# A nanobody against a Calx-beta domain

How does a protein recognize a surface that offers few large side chains to grip? The target here is a Calx-beta domain-containing protein from Hyphomicrobiales, and the site is a patch of strands and loops rich in threonine, alanine, valine and proline. A binder has to work with small nonpolar groups, hydroxyls, exposed backbone and little charge.

Target sequence: MSRSAVFVVTLSKASTQTVTVAYTTAPGTAVAPSDFTAESGTLTFLPGQTTKQIMVPVRDTLPGTVDEEFTVVLSAPTNATLATSSAPCTIPGEDALSGPVVSINNVSVPNP

Starting nanobody: EVQLVESGGGLVQAGGSLRLSCVASGIDLELQSFAWYRQPPGNERDWVATIVGDFIKYADSVKGRFTVSRDNAKNTLYLQMNSLEPEDTATYYCWDAINSIWGQGTLVTVSS

Here is the predicted structure of the unmutated complex.
């Protein structure tokens, strides 16, 4: 029924401070709202937390279309730096044998 | 109210250059996900480029020839198009992914 792309954001180690990171979806050949639901917000890692997820609802493409791509972009970190600031997600265009579309990407935000 | 207004299109000879502008009102360009798309005559809209903060991605067909930039003080998104080819002829649209808002478009015609 519903499908989500899941992006995992990981700190390289736990911080004694609160870490925040802004995120947003960036279109490409996949566009909102037809191919995915645009999302933006802020991830908050409380002291000791190292993992957060971003869930982006996606929709099946029409049969016979090519794969389409969008990206999740991270920005504006506090109490951390970004090792990787973006991660792509491909929405398959053929074979609508669709379970949940899962894209797992680790973004390391080292504690200075 | 969110509005996007494109300008700068016109007739140019192959090998020439144009700079398109997209003036945004009601939204802050720095905080949102924006894209340029184009629609060749009689064809579907094609993705050209995306900008989110410092993240920029280009379609392969324009990579190396087109450059996206942003002027936050003027709340204006630019598309610098160099080495134009007749195949670049299209109506160019600025698009806000989060609000799903399109501009009116500006026509670019590249003559051989």
């Amino acid at each position: 029924m519903s499908r989500s792309a899941v992006f995992v954001v990981t700190l390289s180690k736990a911080s004694t401070q609160t870490v925040t990171v802004a995120y947003t979806t960036a279109p490409g050949t996949a566009v909102a709202p037809s191919d995915f639901t645009a999302e933006s917000g802020t991830l908050t890692f409380l002291p000791g937390q190292t993992t957060k997820q971003i869930m982006v609802p996606v929709r099946d493409t029409l049969p016979g279309t090519v794969d389409e791509e969008f990206t999740v972009v991270l920005s504006a970190p506090t109490n951390a730096t970004l090792a990787t600031s973006s991660a792509p997600c491909t929405i398959p265009g053929e074979d609508a044998l669709s379970g949940p579309v899962v894209s797992i990407n680790n973004v390391s935000v080292p504690n200075p | 109210e969110v509005q996007l207004v494109e300008s700068g299109g016109g007739l140019v000879q192959a090998g020439g250059s144009l700079r398109l502008s997209c003036v945004a009102s009601g939204i802050d360009l720095e905080l949102q996900s924006f894209a340029w798309y184009r629609q060749p005559p009689g064809n579907e809209r094609d993705w050209v480029a995306t900008i989110v903060g410092d993240f920029i991605k280009y379609a392969d067909s324009v990579k190396g020839r087109f450059t996206v930039s942003r002027d936050n003080a003027k709340n204006t998104l630019y598309l610098q198009m160099n080495s134009l080819e007749p195949e670049d002829t299209a109506t160019y649209y600025c698009w806000d992914a989060i609000n799903s808002i399109w501009g009116q478009g500006t026509l670019v015609t590249v003559s051989s």

Every structure and outcome here reflects a computer model's picture of the interface, and none is a laboratory measurement. Residues are numbered sequentially along each chain, without an antibody numbering scheme.

At the start, the nanobody's Ser33, in CDR1, hydrogen-bonds to the backbone of target Thr25. In CDR2, Thr50, Val52 and Phe55 lie across target Ala26, Pro27 and the adjoining strands, while Lys57 pairs with target Glu69. Framework residues Tyr37 and Trp47, with Trp95 and Ala97 of CDR3, meet the target loop from Pro27 to Ala32. Each round alters the parent sequence, meaning the best design so far, and is judged against it.

## Round 1: glutamine in place of Ala97

With glutamine at this CDR3 position, the nanobody is predicted to bind more tightly. Alanine rests against target Pro27. The longer glutamine hydrogen-bonds to target Thr24 and Thr25, including the Thr25 backbone, and packs against Thr25 and Ala38. An amide can both donate and accept hydrogen bonds, which probably suits this threonine-rich strand. The swap joins the parent sequence.

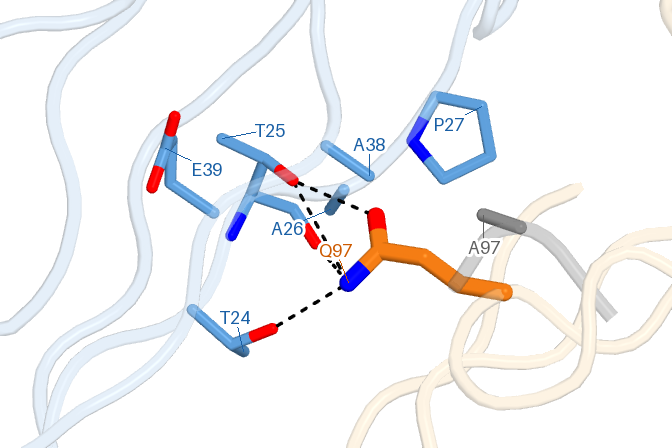
Glutamine in place of Ala97 near target Thr24, Thr25 and Ala38, with the old side chain gray, the new one orange and target residues blue. Here and below, any dashes link polar atoms that lie close in one sampled model; the text goes by what most predictions agree on, which may be fewer bonds.

## Round 2: isoleucine in place of Val52

The calculation disfavors isoleucine at this CDR2 position. Valine only grazes target Thr24 and Ala26, whereas isoleucine presses on Thr24. Meanwhile the binder's Ser33 and Gln97 lose hydrogen bonds to the Thr25 backbone and Thr24, respectively, and its Phe55 leaves Thr71. The extra carbon may push neighboring contacts out of register, and valine stays.

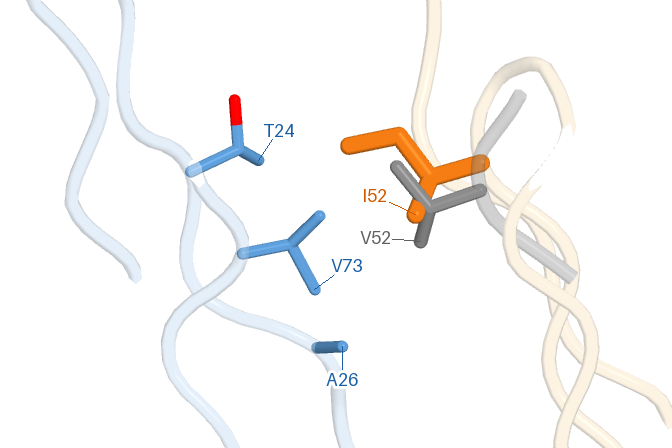
Isoleucine in place of Val52, with target Thr24, Ala26 and Val73.

## Round 3: tyrosine in place of Trp95

Tyrosine in this CDR3 position is favored by the calculation. Tryptophan lies against target Pro27 and Ala32; tyrosine keeps the Pro27 contact and hydrogen-bonds to the Ala32 backbone. The binder's Gln97 settles onto Pro27 but releases Thr24. The smaller ring may fit the loop better, though this swap cannot separate shape from hydrogen bonding. Tyr95 is carried forward.

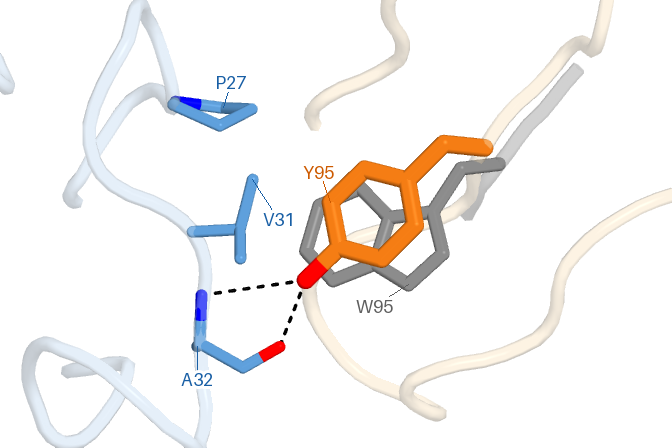
Tyrosine in place of Trp95, beside target Pro27, Val31 and Ala32.

## Round 4: arginine in place of Ser33

Placing arginine in CDR1 leads to weaker predicted binding. Serine bonds to the backbone of target Thr25, while arginine bonds to Thr24, Thr25 and the Glu39 backbone and packs on Thr24. These richer contacts do not explain the result. One possibility is that confining a long, charged side chain costs more than they repay. Serine is retained.

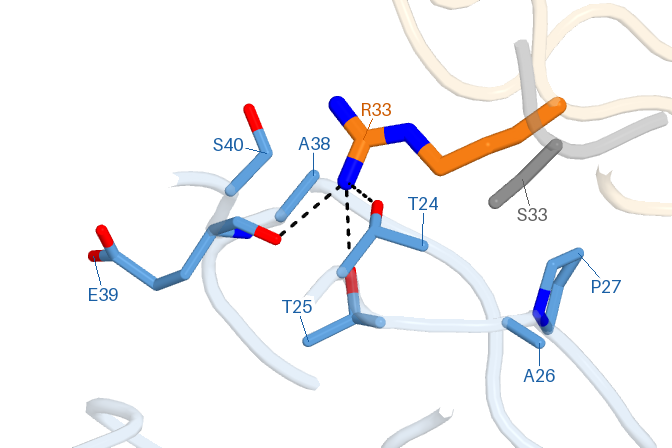
Arginine in place of Ser33, with target Thr24, Thr25 and Glu39.

## Round 5: alanine in place of Thr50

The alanine variant is predicted to bind more weakly. Threonine, in CDR2, both packs against target Pro27 and hydrogen-bonds to its backbone, but alanine scarcely reaches it. The binder's Val52, Phe55 and Tyr95 pick up packing elsewhere, apparently too little to replace this dual contact. The parent sequence keeps Thr50.

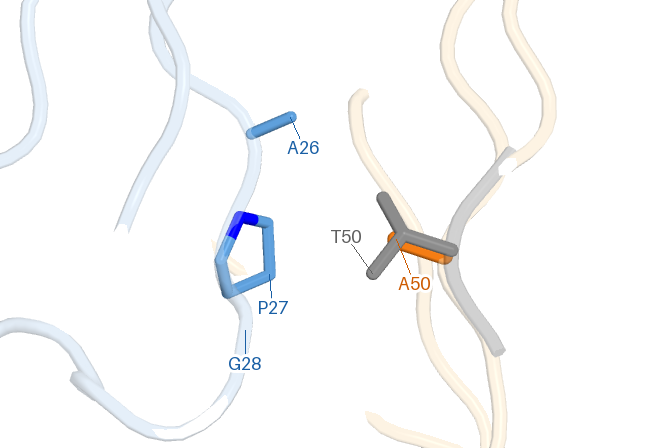
Alanine in place of Thr50, next to target Ala26, Pro27 and Gly28.

## Round 6: tryptophan in place of Tyr95, glutamate in place of Ser100

This pair of CDR3 swaps is disfavored. Tryptophan still covers target Pro27 but lacks the bond to the Ala32 backbone. At position 100, serine brushes target Ala32 and Pro33, and glutamate brushes only Pro33. Round 3 makes tryptophan the likelier cause, although glutamate's share is unknown. Neither swap is kept.

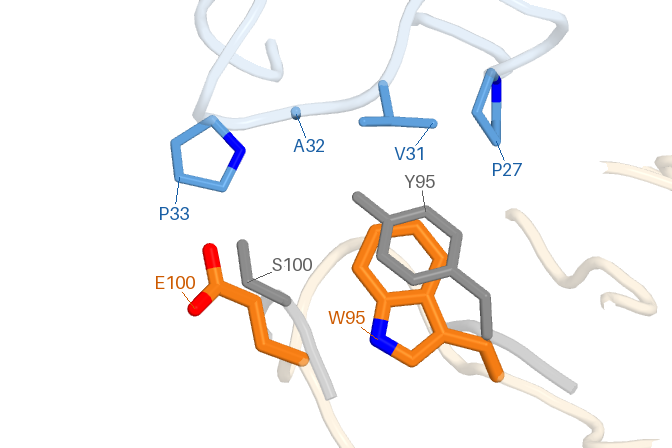
Tryptophan in place of Tyr95 and glutamate in place of Ser100, along target Pro27, Val31, Ala32 and Pro33.

## Round 7: aspartate in place of Phe55

With aspartate here in CDR2, predicted binding is far weaker. Phenylalanine spreads over target Thr71, Val73 and Ser86, but the variant cannot be placed on the target with confidence, so its contacts are unknown. Replacing a broad nonpolar ring with a short carboxylate, costly to strip of water, plausibly removes an anchor. Phe55 remains.

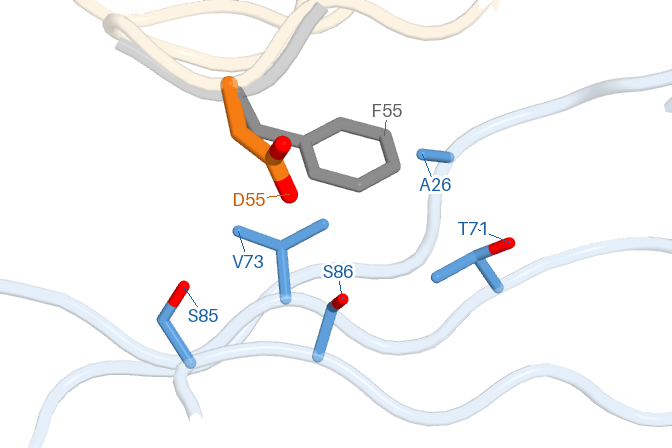
Aspartate in place of Phe55, laid onto the parent's pose near target Thr71, Val73 and Ser86.

## Round 8: alanine in place of Tyr95

The calculation disfavors trimming this ring to a methyl group. Tyrosine engages target Pro27 and the Ala32 backbone; alanine holds no lasting contact. The binder's Gln97 moves its backbone bond from target Thr25 to Ala32, and its Tyr37 loses the bond to Gly28. The ring seems to help position its neighbors, and it stays.

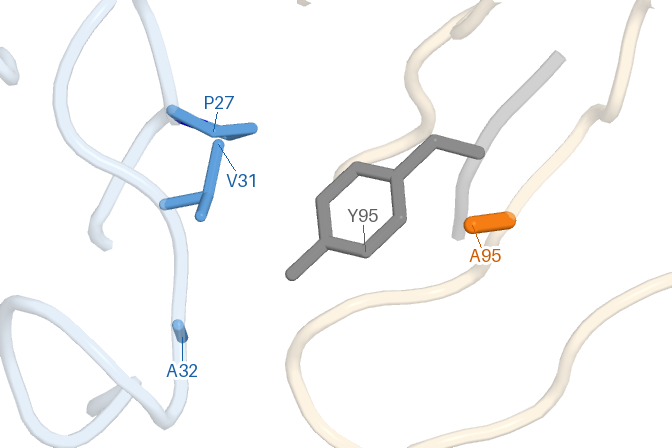
Alanine in place of Tyr95, facing target Pro27, Val31 and Ala32.

## Round 9: leucine in place of Phe55

Leucine is predicted to bind more weakly than phenylalanine. It keeps target Val73 but misses Thr71 and Ser86, and the binder's Lys57 trades its salt bridge with Glu69 for a hydrogen bond to Thr71. Nonpolar character alone appears insufficient on this strand surface, where a flat ring covers more ground. The swap is dropped.

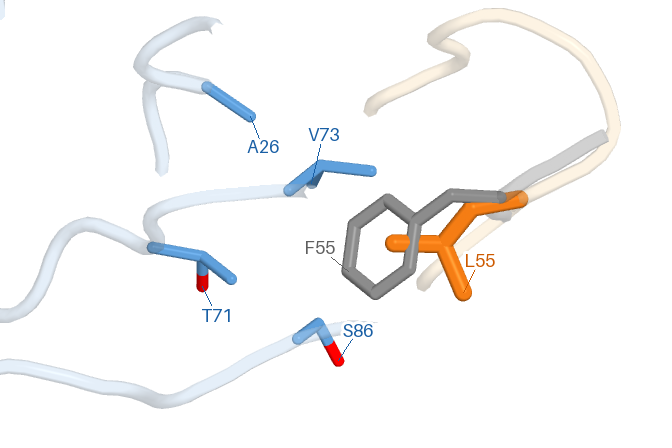
Leucine in place of Phe55, over target Thr71, Val73 and Ser86.

## Round 10: alanine in place of Val52, glutamine in place of Ser100

Together these swaps leave predicted binding about the same. Valine's packing on target Ala26 dwindles to a light touch with alanine, and the binder's Phe55 takes up contact there. Glutamine packs against target Pro33, which serine only skims. Both swaps could be neutral, or a loss and a gain could cancel. The parent sequence stands.

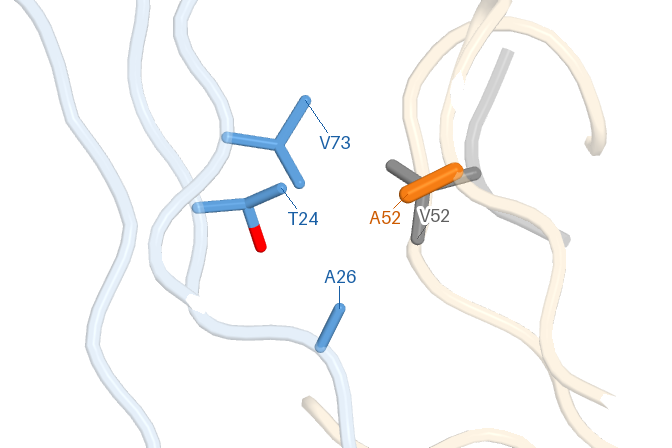
Alanine in place of Val52, with target Thr24, Ala26 and Val73.

## Round 11: aspartate in place of Tyr95

Aspartate at position 95 is disfavored by the calculation. Like alanine, it gives up target Pro27 and Ala32 without finding a stable partner, and again the binder's Tyr37 releases the Gly28 backbone. The shared pattern suggests that the missing ring matters, whatever the charge adds. Tyrosine is kept.

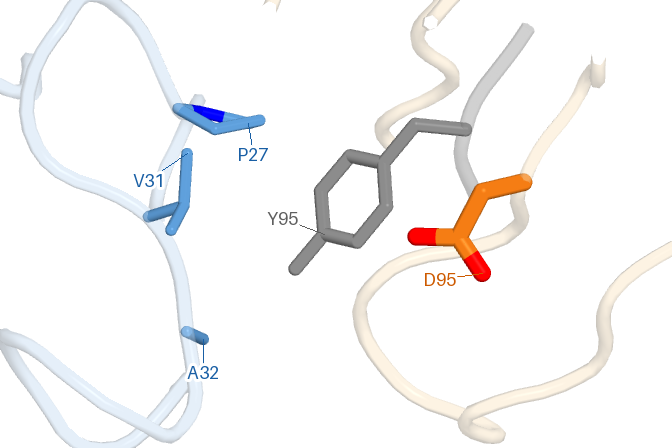
Aspartate in place of Tyr95, near target Pro27, Val31 and Ala32.

## Round 12: lysine in place of Ile98, glutamate in place of Ser100

Tighter binding is predicted for this CDR3 pair. Isoleucine only just reaches target Ser40, and lysine makes no persistent contact. Glutamate rests on target Pro33, more closely than serine, and the binder's Tyr95 adds packing on Val31. Better seating against the target loop may explain the gain, as might replacing an exposed nonpolar residue, but neither swap can be credited alone. Both enter the parent sequence.

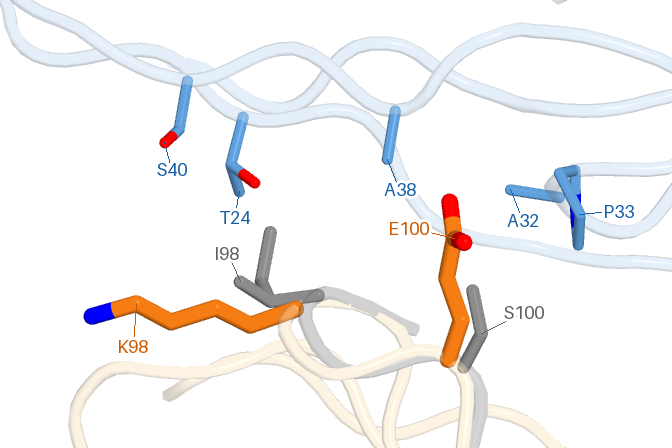
Lysine in place of Ile98 and glutamate in place of Ser100, with target Ala32, Pro33, Ala38 and Ser40.

## Round 13: glutamate in place of Gly53, phenylalanine in place of Lys98

The combination is predicted to bind more weakly. Neither original residue holds the target, whereas glutamate, in CDR2, hydrogen-bonds to target Ser75 and phenylalanine lies on Ala38, Glu39 and Ser40. At target Val31, the binder's Trp102 loses contact and its Arg45 gains it. The contacts offer no clear explanation, though losing glycine's flexibility could strain CDR2. Both swaps are discarded.

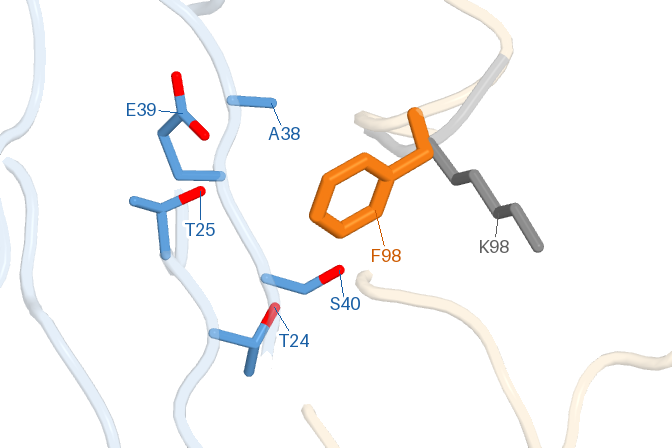
Phenylalanine in place of Lys98, beside target Ala38, Glu39 and Ser40.

## Round 14: phenylalanine in place of Tyr95

Removing the hydroxyl makes little difference to the prediction. Phenylalanine packs on target Pro27 and Val31 as tyrosine does, without the bond to the Ala32 backbone. This suggests that tyrosine's advantage over tryptophan owes more to ring size and shape than to that bond. With nothing gained, Tyr95 stays.

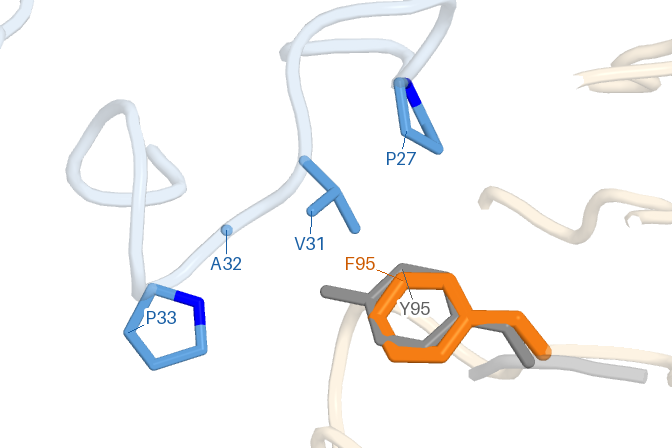
Phenylalanine in place of Tyr95, against target Pro27, Val31 and Ala32.

## Round 15: phenylalanine in place of Lys57

The calculation disfavors this CDR2 swap. The salt bridge to target Glu69 gives way to packing on Val73. The binder's Phe55 shifts from Thr71 and Ser86 toward Ser85, and its Val52 leaves Ala26. The new ring probably both forfeits a charge pair and crowds the ring already there. Lys57 is retained.

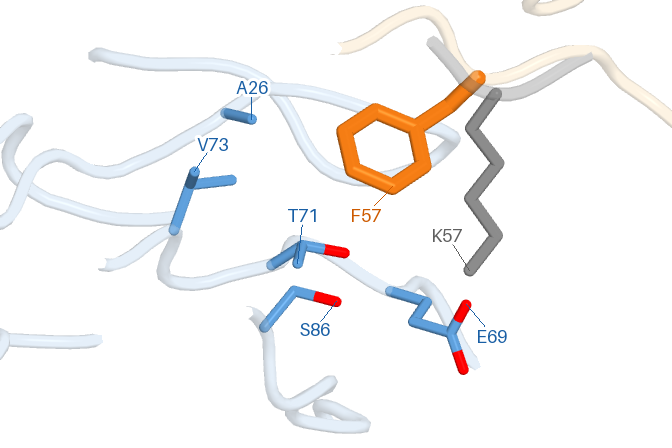
Phenylalanine in place of Lys57, with target Glu69, Thr71 and Val73.

## Round 16: arginine in place of Ser33, leucine in place of Phe55

This variant is predicted to bind far more weakly. In the parent sequence, serine holds the backbone of target Thr25 and phenylalanine covers Thr71, Val73 and Ser86; with both replaced, no reliable arrangement emerges. Each swap was disfavored alone, so their penalties may compound. Neither is adopted.

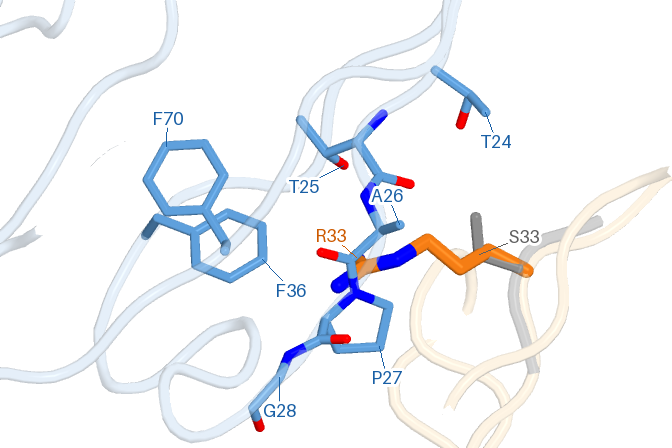
Arginine in place of Ser33, superimposed on the parent's pose near target Thr24, Thr25 and Pro27.

## Round 17: aspartate in place of Gln32, phenylalanine in place of Lys98

The calculation rates this pair about level with the parent sequence. Position 32, in CDR1, has no lasting target contact with either residue. Phenylalanine again reaches target Ala38, Glu39 and Ser40, where lysine holds nothing, and the binder's Gln97 gains Phe36. This casts suspicion on the Gly53 swap in round 13, without proving it responsible. The parent sequence is unchanged.

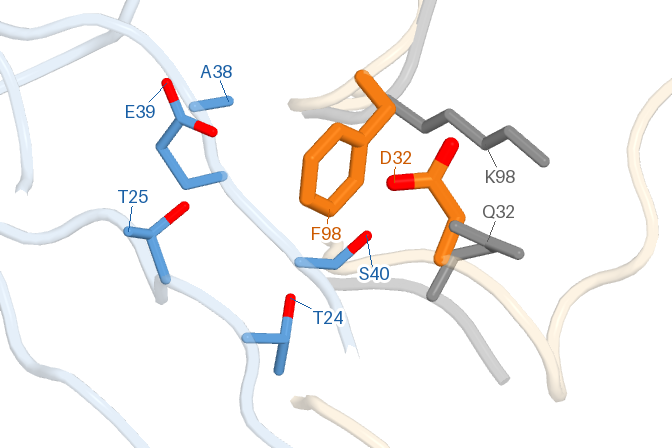
Phenylalanine in place of Lys98 and aspartate in place of Gln32, with target Ala38, Glu39 and Ser40.

## Round 18: valine in place of Ser33

Predicted binding holds roughly steady with valine. It exchanges serine's bond to the backbone of target Thr25 for packing on Ala26 and Pro27, while the binder's Val52, Phe55 and Gln97 lose hold of Ala26, Thr71 and Pro27, respectively. Given arginine's result, compactness may matter more here than polarity. Serine stays.

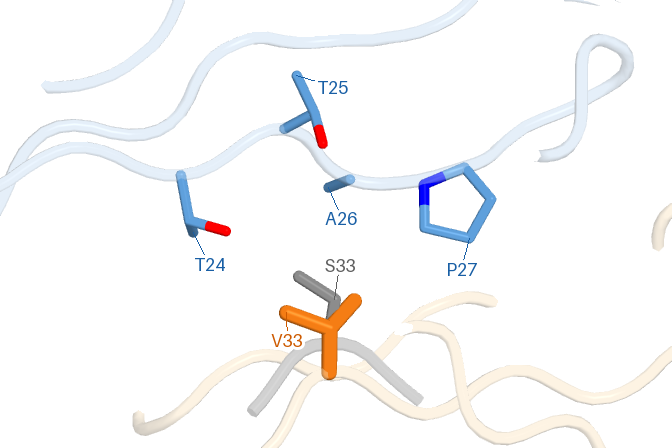
Valine in place of Ser33, near target Thr25, Ala26 and Pro27.

## Round 19: valine in place of Ser33, phenylalanine in place of Lys98

The two swaps together are neither favored nor disfavored. Valine again trades the target's Thr25 backbone for Ala26 and Pro27, and phenylalanine adds contact with Ala38, Glu39 and Ser40. The binder's Val52, Phe55 and Tyr95 each lose some packing. Since valine alone is also neutral, the ring at position 98 appears to add little. Neither swap is kept.

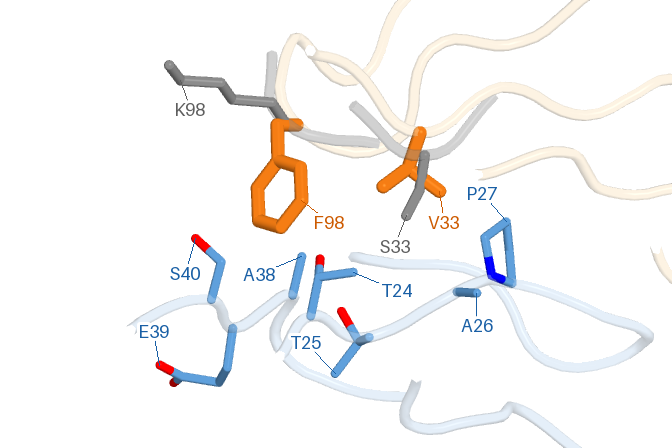
Valine in place of Ser33 and phenylalanine in place of Lys98, with target Ala26, Pro27 and Ala38 to Ser40.

## What the target asks of a binder

The best design comes from round 12 and differs from the start only in CDR3, with Tyr95, Gln97, Lys98 and Glu100. It is predicted to bind far more tightly than the starting nanobody, although its modelled interface carries only moderate confidence.

Final nanobody: EVQLVESGGGLVQAGGSLRLSCVASGIDLELQSFAWYRQPPGNERDWVATIVGDFIKYADSVKGRFTVSRDNAKNTLYLQMNSLEPEDTATYYCYDQKNEIWGQGTLVTVSS

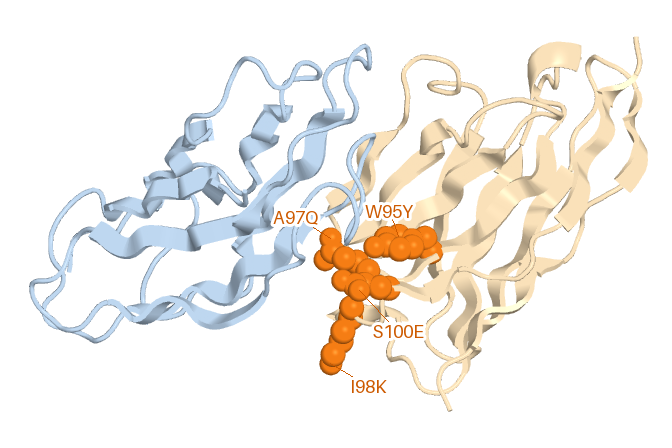
The whole final complex, target pale blue and nanobody pale orange, with side chains that differ from the start as orange spheres.

The predictions favor two aromatic anchors on the binder: phenylalanine at position 55, across target Thr71, Val73 and Ser86, and tyrosine or phenylalanine at position 95, against Pro27 and Val31. They also favor well-placed polar groups, with Gln97 bonding to target Thr25, Thr50 holding Pro27 and its backbone, and Lys57 paired with Glu69. Binder position 33 accepts a compact serine or valine, and position 52 does better with valine than isoleucine. Lys98 and Glu100 are favored as a pair. Framework residues Tyr37, Trp47 and Trp102 also meet the target loop, but their importance is untested.

The calculation discourages alanine or aspartate at position 95, leucine or aspartate at 55, alanine at 50, and added bulk at 33, 52 or 57 in the forms tried. On this surface, extra contacts alone are a poor guide, and the predictions favor side chains that fit while leaving the anchors seated.